Scientist: The surface in question is a patch of helix and neighbouring loops on an HTH cro/C1-type domain-containing protein from Microbacteriaceae, and the binder covering it is a nanobody.

The target, possibly one domain of that protein: MQTNDSSQDGVILSIELLRIARGMTRKDLAEKLGKDQFWIGHRMNNRVMFKFHEIEAIAAAFGLTIEQFLAVPDAIPQPMQAVAS

The starting nanobody: QVQLVESGGGSVQAGGSLRLSCAASGNVSSLKDMGWFRQGPGKEREGVASILLSDGSPYYTDSVKGRFTISQDNAKNTIYLQMNSLKPEDTAMYFCAGWEDYDYDYSPGSDYTYWGRGTQVTVSS

Predicted complex (target, then binder):
Amino acid sequence: MQTNDSSQDGVILSIELLRIARGMTRKDLAEKLGKDQFWIGHRMNNRVMFKFHEIEAIAAAFGLTIEQFLAVPDAIPQPMQAVAS
Amino acid sequence: QVQLVESGGGSVQAGGSLRLSCAASGNVSSLKDMGWFRQGPGKEREGVASILLSDGSPYYTDSVKGRFTISQDNAKNTIYLQMNSLKPEDTAMYFCAGWEDYDYDYSPGSDYTYWGRGTQVTVSS
């Protein structure tokens, strides 16, 4: 379940900020999750909604709790451990 | 369950064009997305293009952008892949795929992925 303080735009932004910080393409992230670029592409273009279990898997791929992952857009200049990990 | 049948494969010289078709039958109302994958000699299967059936939104792998166009004909439950400016690197078996869920599980035997038998495209230099 997405929280009230995040939208799918927030999820998309978290993914972009974290993957760029880690030097990952969108395709690289999708493949880490066992998916392909169509899976990530349609979601990042906001044509397909991320399911809750998908958000959990993405957060885990970045080494974050789901709460930490969802807070990334609000904390862009904030805790370096959440961004740098 | 859904059955997918590809057609339109063949041989063509580099720079040529081909149009692939994939007709869906069975419980077609369950499909959310359809698309094309390909597997070249000695290569892993890769995605080519996909289309969301609800609104026709396409997505393309970078290597085919500007050369290939995916489209749909809802009345015929059919998608098309127009392949222009073909290169020898496009030589592959092309597979139609369909998804009931946008989760796109690409593992063999996925419960939510349907596959056609494939159609061969050969591009000679």
């Amino acid at each position: 379940m997405q929280t009230n303080d995040s939208s799918q735009d927030g999820v998309i932004l978290s993914i972009e900020l974290l993957r760029i910080a880690r030097g990952m393409t969108r395709k690289d992230l999708a493949e880490k999750l066992g998916k392909d670029q169509f899976w990530i592409g349609h979601r990042m273009n906001n044509r397909v909604m991320f399911k809750f279990h998908e958000i959990e898997a993405i957060a885990a791929a970045f080494g974050l709790t789901i709460e930490q992952f969802l807070a990334v857009p609000d904390a862009i200049p904030q805790p370096m451990q959440a961004v740098a990990s | 369950q859904v059955q997918l049948v590809e057609s339109g494969g063949g041989s063509v010289q580099a720079g040529g064009s081909l149009r692939l078709s994939c007709a869906a039958s069975g419980n077609v109302s369950s499909l959310k997305d359809m698309g094309w994958f390909r597997q070249g000699p000695g290569k892993e299967r890769e995605g080519v293009a996909s289309i969301l059936l609800s609104d026709g939104s396409p997505y393309y792998t970078d290597s085919v952008k500007g050369r290939f166009t995916i489209s749909q004909d809802n009345a015929k439950n059919t998608i098309y892949l127009q392949m222009n400016s073909l290169k020898p690197e496009d030589t592959a078996m092309y597979f139609c795929a369909g998804w009931e869920d946008y989760d796109y599980d690409y593992s063999p035997g996925s419960d939510y992925t349907y596959w056609g038998r494939g159609t061969q495209v050969t591009v000679s230099s």

Where do they meet?

Colleague: Counting sequentially along each chain, without antibody numbering, the binder's Phe37, Ser50 and Tyr59 gather around target Phe38, the latter two also reaching His42. Its CDR3 loop meets target Lys35, Asp36 and Val48. Every structure and effect here is a computed prediction for the interface, not a measurement.

Scientist: The first design combines Tyr59Val in CDR2 with Tyr104Arg in CDR3. Tyr59 rests on target Phe38, Gly41 and His42, while Tyr104 grazes Arg43. What happens?

Colleague: It is predicted to bind far better and becomes the baseline, the running best on which the next design is built. Val59 keeps the same partners. Arg104 forms a salt bridge with target Asp36, lies against Trp39 and makes a backbone hydrogen bond to Lys35. The charge pairing is a plausible cause, though this design cannot separate the substitutions.

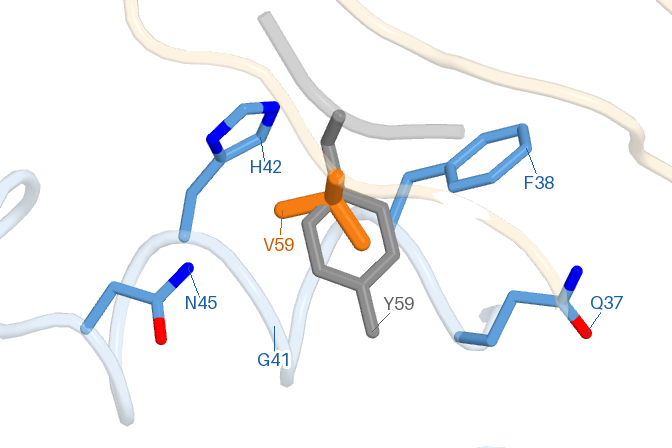
Tyr59Val beside target Gln37, Phe38, Gly41, His42 and Asn45, with the old side chain gray, the new one orange and the target's residues blue. The close-ups each come from a single predicted structure, whose polar contacts are dashed; only those that persist from model to model count as bonds in the text.

Scientist: And Tyr102Phe? This CDR3 tyrosine sits on target Val48, with a backbone hydrogen bond to Arg43.

Colleague: Predicted binding is about the same, so the baseline stays. Phenylalanine preserves both contacts, suggesting that the hydroxyl adds little.

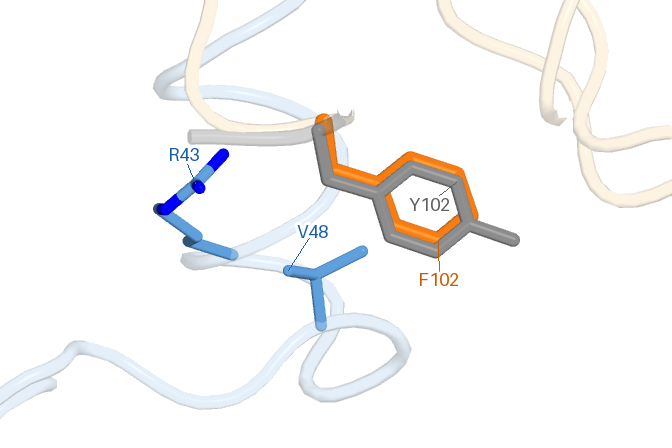
Tyr102Phe with target Arg43 and Val48.

Scientist: In CDR2, Asp55 makes a salt bridge with target Arg47. What about Asp55Asn?

Colleague: That is expected to hurt. Asparagine has a similar shape but no charge, and only brushes Arg47. The lost attraction probably outweighs a new hydrogen bond from binder Tyr106 to target Asp36.

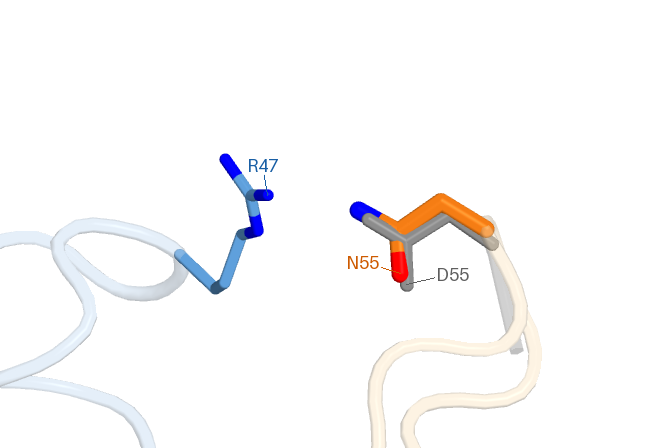
Asp55Asn with target Arg47.

Scientist: Tyr112Arg changes a CDR3 residue with no lasting hold on the target. Does it matter?

Colleague: It is expected to help, and Arg112 joins the baseline. The arginine has no stable partner on the target either, so the contacts do not explain the gain.

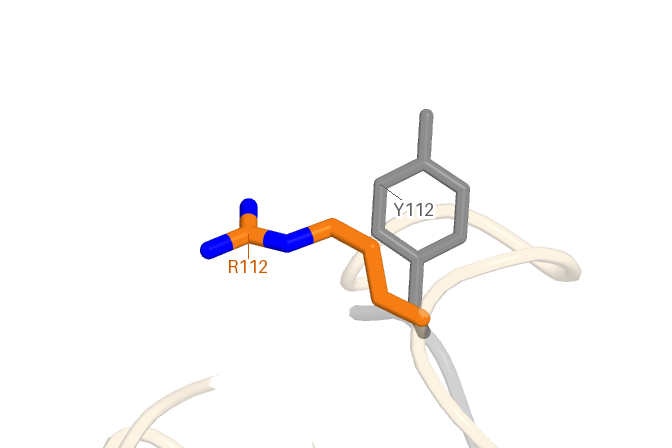
Tyr112Arg, with no target residue near enough to draw.

Scientist: What does Tyr102Lys do to the ring on target Val48 and the backbone bond to Arg43?

Colleague: The design is predicted to bind far worse. Both contacts go, and the nanobody sits differently. Since phenylalanine is tolerated, the spot probably suits a hydrophobic ring better than a flexible, positive side chain.

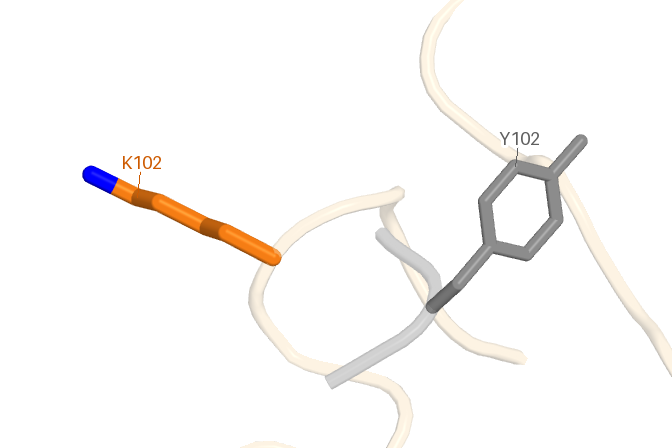
Tyr102Lys, with the old binder laid onto the new pose and no target residue near enough to draw.

Scientist: Leu52, in CDR2, nestles against target His42, Arg47 and Val48. How does Leu52His fare?

Colleague: Far worse, by the prediction. Histidine keeps only Arg47, and binder Arg104 loses its salt bridge to Asp36, although Asp55 pairs with Arg47. A flat, polar ring seems a poor replacement for leucine's branched hydrocarbon.

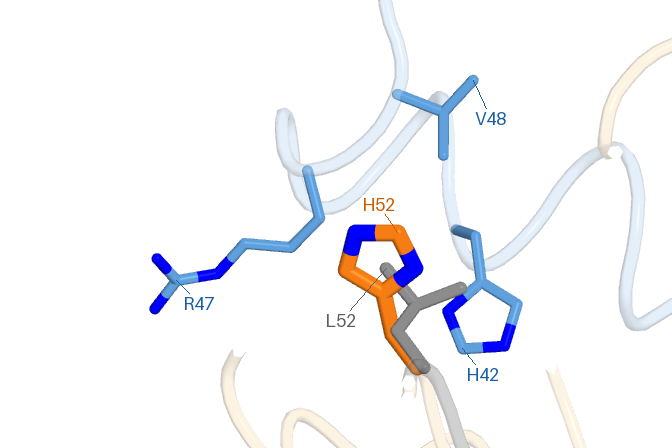
Leu52His with target His42, Arg47 and Val48.

Scientist: And Leu52Gly, removing the side chain that spans those three residues?

Colleague: This too is expected to hurt greatly, and the nanobody cannot be placed reliably. Together with histidine, it suggests that the position needs well-fitting nonpolar bulk.

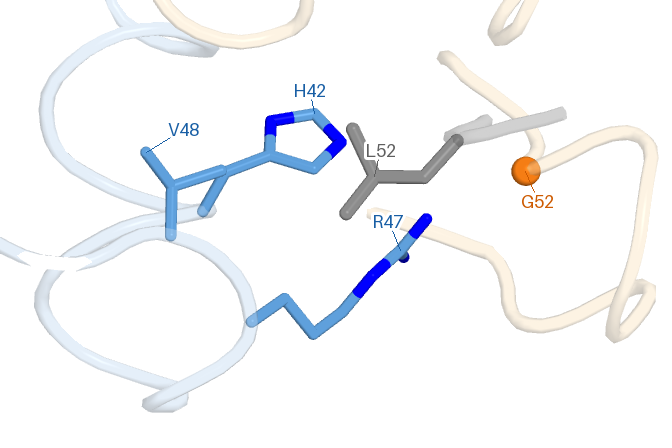
Leu52Gly with target His42, Arg47 and Val48.

Scientist: In the present baseline, Asp55 only skims target Arg47. What comes of Asp55Thr?

Colleague: It is predicted to bind worse. Threonine makes no persistent contact. Like asparagine it is neutral, so a negative charge near Arg47 may be useful even without a firm salt bridge.

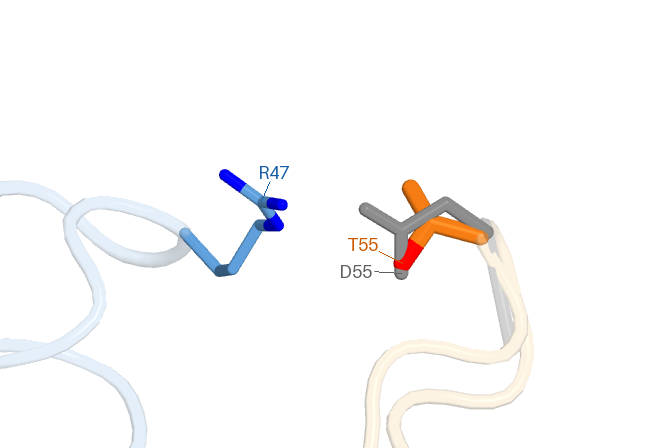
Asp55Thr with target Arg47.

Scientist: Now Pro58Leu with Asp103Phe. Pro58, in CDR2, lightly meets target His42 and Asn45. Asp103, in CDR3, has backbone hydrogen bonds to Lys35 and Trp39 and a salt bridge to Lys51, though it lies near the like-charged Glu54.

Colleague: The pair is expected to hurt badly. Leu58 stays peripheral, while Phe103 settles against target Phe38, Trp39 and His42, with a backbone bond to Arg43. The pose shifts: binder Leu52 and Tyr102 both leave Val48, and Tyr102 trades its Arg43 bond for contact with Trp39. The new packing apparently cannot repay those losses and the missing salt bridge, but neither substitution is isolated.

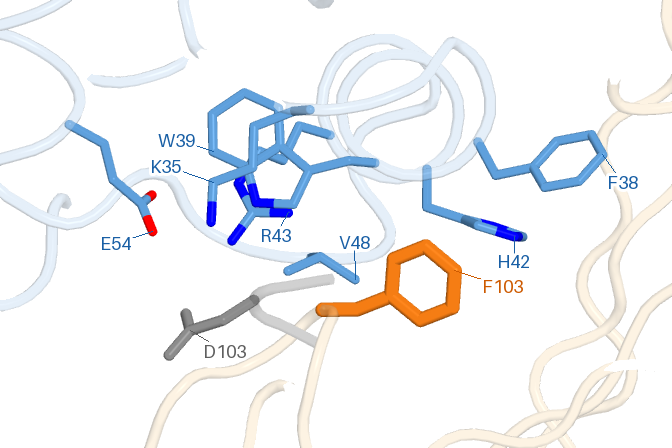
Asp103Phe with target Lys35, Phe38, Trp39, His42, Arg43, Val48 and Glu54.

Scientist: What of Arg104Gly with Tyr106Phe? Arg104 pairs with target Asp36 and leans on Trp39, and Tyr106 just reaches Gly34 and Lys35.

Colleague: Predicted binding is far worse. Gly104 only grazes Trp39 and Arg43, and Phe106 does the same to Asp36 and Trp39. Neither side chain can bond to the Asp36 carboxylate, which may explain their joint cost.

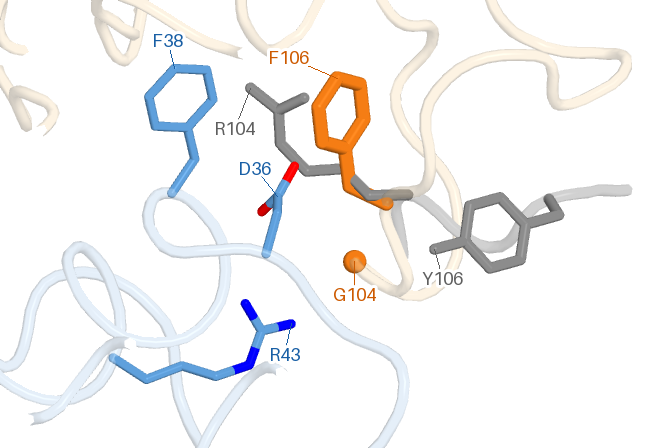
Arg104Gly and Tyr106Phe with target Asp36, Phe38 and Arg43, the old binder laid onto the new pose.

Scientist: Val59Tyr restores the original residue where valine covers target Phe38, Gly41 and His42. What follows?

Colleague: No real change is predicted, and Val59 stays. Tyrosine still covers Phe38 and Gly41. With the two about equivalent here, the first design's gain probably comes mainly from Arg104.

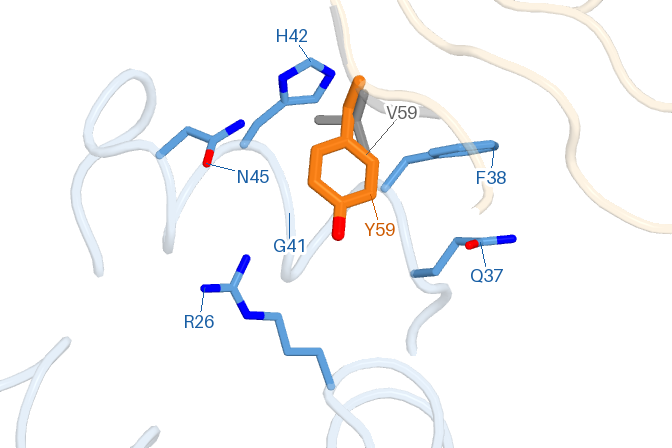
Val59Tyr with target Arg26, Gln37, Phe38, Gly41, His42 and Asn45.

Scientist: Take Leu52Ser with Asp103Leu. One replaces the leucine on target His42, Arg47 and Val48, the other the aspartate bonded to Lys35, Trp39 and Lys51.

Colleague: That design is predicted to bind far worse, with no trustworthy placement. Losing nonpolar bulk at 52, charge at 103, or both could be responsible.

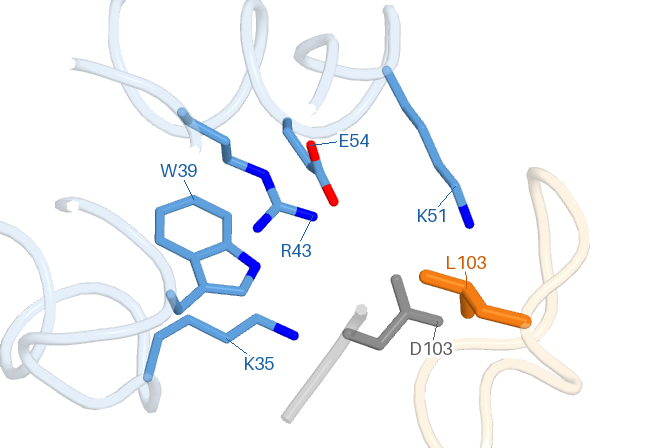
Asp103Leu with target Lys35, Trp39, Arg43, Lys51 and Glu54, the variant laid onto the earlier design's pose.

Scientist: Suppose Asp103Leu comes with Val59Tyr instead, changing that same aspartate and the valine over target Phe38, Gly41 and His42?

Colleague: Again it is expected to hurt severely, and the pose is uncertain. Val59Tyr alone is neutral, so Leu103 is the likely cause, perhaps because it puts a hydrocarbon among charged neighbours.

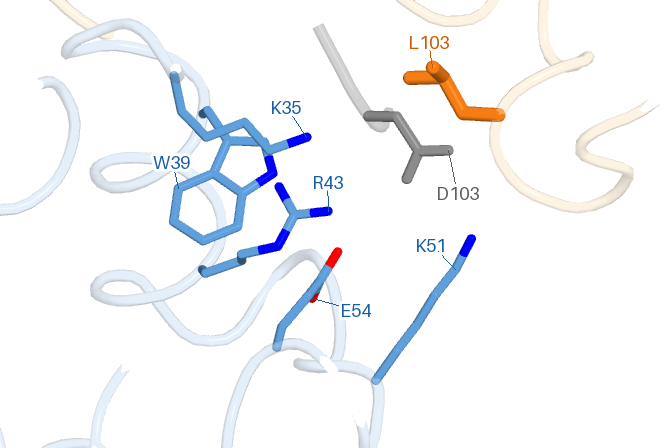
Asp103Leu with target Lys35, Trp39, Arg43, Lys51 and Glu54, this variant also laid onto the earlier design's pose.

Scientist: How about Ser57Ile with Asp103Gly? Ser57, in CDR2, lies against target Arg47 and hydrogen-bonds to it, and Asp103 still holds Lys35, Trp39 and Lys51.

Colleague: Much worse binding is predicted. Ile57 touches Arg47 without the hydrogen bond, and Gly103 retains only the backbone bond to Lys35. Binder Asp55 gains a salt bridge to Arg47, but that seems too little to offset polar losses in both loops.

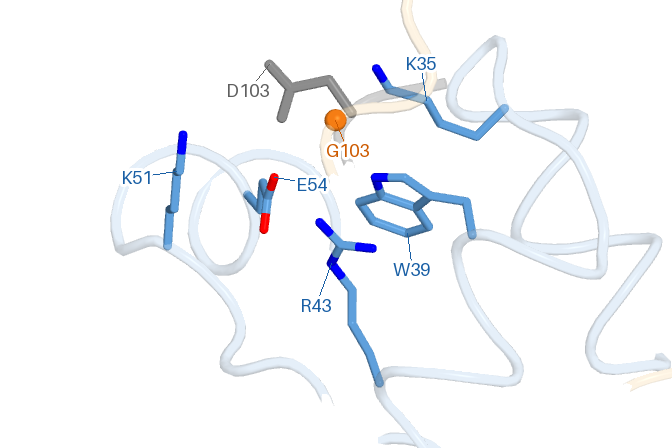
Asp103Gly with target Lys35, Trp39, Arg43, Lys51 and Glu54.

Scientist: Trp99, in CDR3, makes no consistent contact with the target. What does Trp99Phe do?

Colleague: It is predicted to bind better and is carried forward. Phe99 also stays clear of the target, but binder Ser50 now presses against His42 and Asp55 forms its salt bridge with Arg47, while Phe37 leaves target Phe38. The smaller ring may act indirectly, letting the loops settle differently.

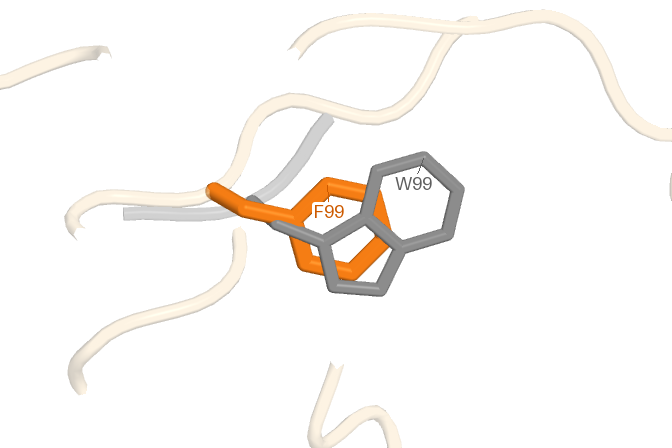
Trp99Phe, with no target residue near enough to draw.

Scientist: And Ser50Leu with Pro58Ser, both in CDR2? Ser50 fits against target Phe38 and His42, hydrogen-bonding to the latter, while Pro58 skims His42 and Asn45.

Colleague: Together they are expected to hurt greatly, and no dependable pose emerges. Leucine lacks the hydroxyl and may crowd the site, and losing proline may loosen the loop. Their shares are unknown.

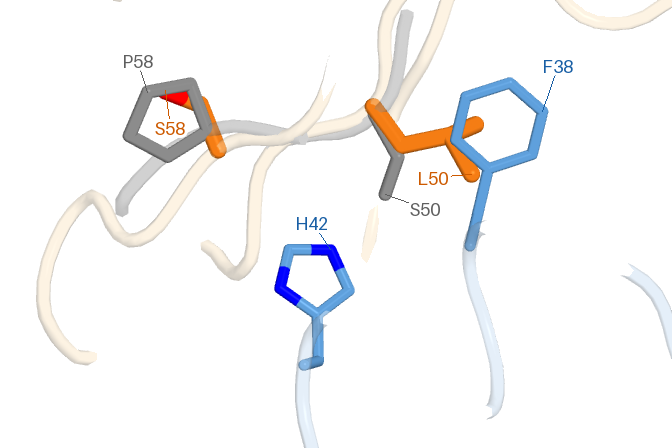
Ser50Leu and Pro58Ser with target Phe38 and His42, the variant laid onto the earlier design's pose.

Scientist: What about Asp103Gly alone? The aspartate now has its backbone bond to target Lys35 and its salt bridge to Lys51, with Glu54 still close.

Colleague: It is predicted to bind worse. Glycine keeps no stable contact, and binder Ser50 loses its packing against His42, although Phe37 regains target Phe38. The aspartate's bonds appear to be worth more than any repulsion from Glu54.

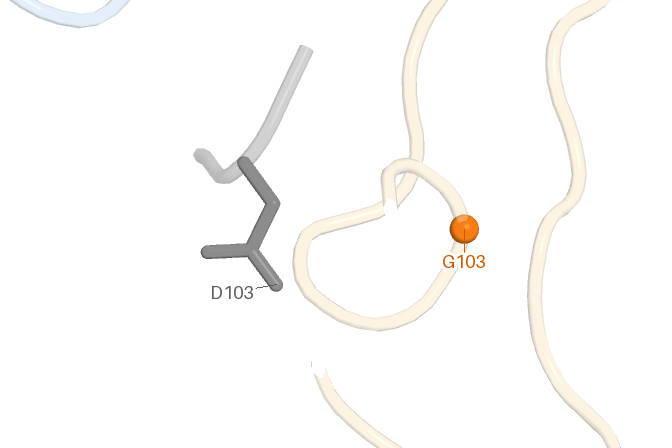
Asp103Gly, with the old binder laid onto the new pose and no target residue near enough to draw.

Scientist: Which design comes out best overall?

Colleague: The one carrying Tyr59Val, Trp99Phe, Tyr104Arg and Tyr112Arg. It is predicted to bind far better than the start, with a confidently modelled interface.

Its sequence: QVQLVESGGGSVQAGGSLRLSCAASGNVSSLKDMGWFRQGPGKEREGVASILLSDGSPVYTDSVKGRFTISQDNAKNTIYLQMNSLKPEDTAMYFCAGFEDYDRDYSPGSDRTYWGRGTQVTVSS

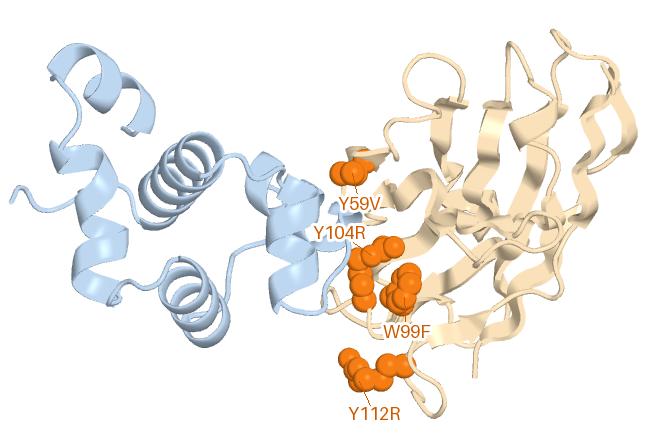
The whole final complex, with the target pale blue, the binder pale orange and the side chains that differ from the start as orange spheres.

Scientist: So what does this target want from a binder?

Colleague: The predictions favor matched charges around nonpolar contacts: binder Arg104 for target Asp36, Asp103 for Lys51 and Asp55 for Arg47. They favor leucine at 52 against target His42, Arg47 and Val48, an aromatic ring at 102 on Val48, and valine or tyrosine at 59 over Phe38. Serines at 50 and 57 supply hydrogen bonds to target His42 and Arg47, though neither is changed alone. Phe99 and Arg112 are favored without direct contact. The things to avoid are neutral replacements at 55 or 103, a tiny or polar residue at 52, lysine at 102, and stripping away the binder's partners for Asp36.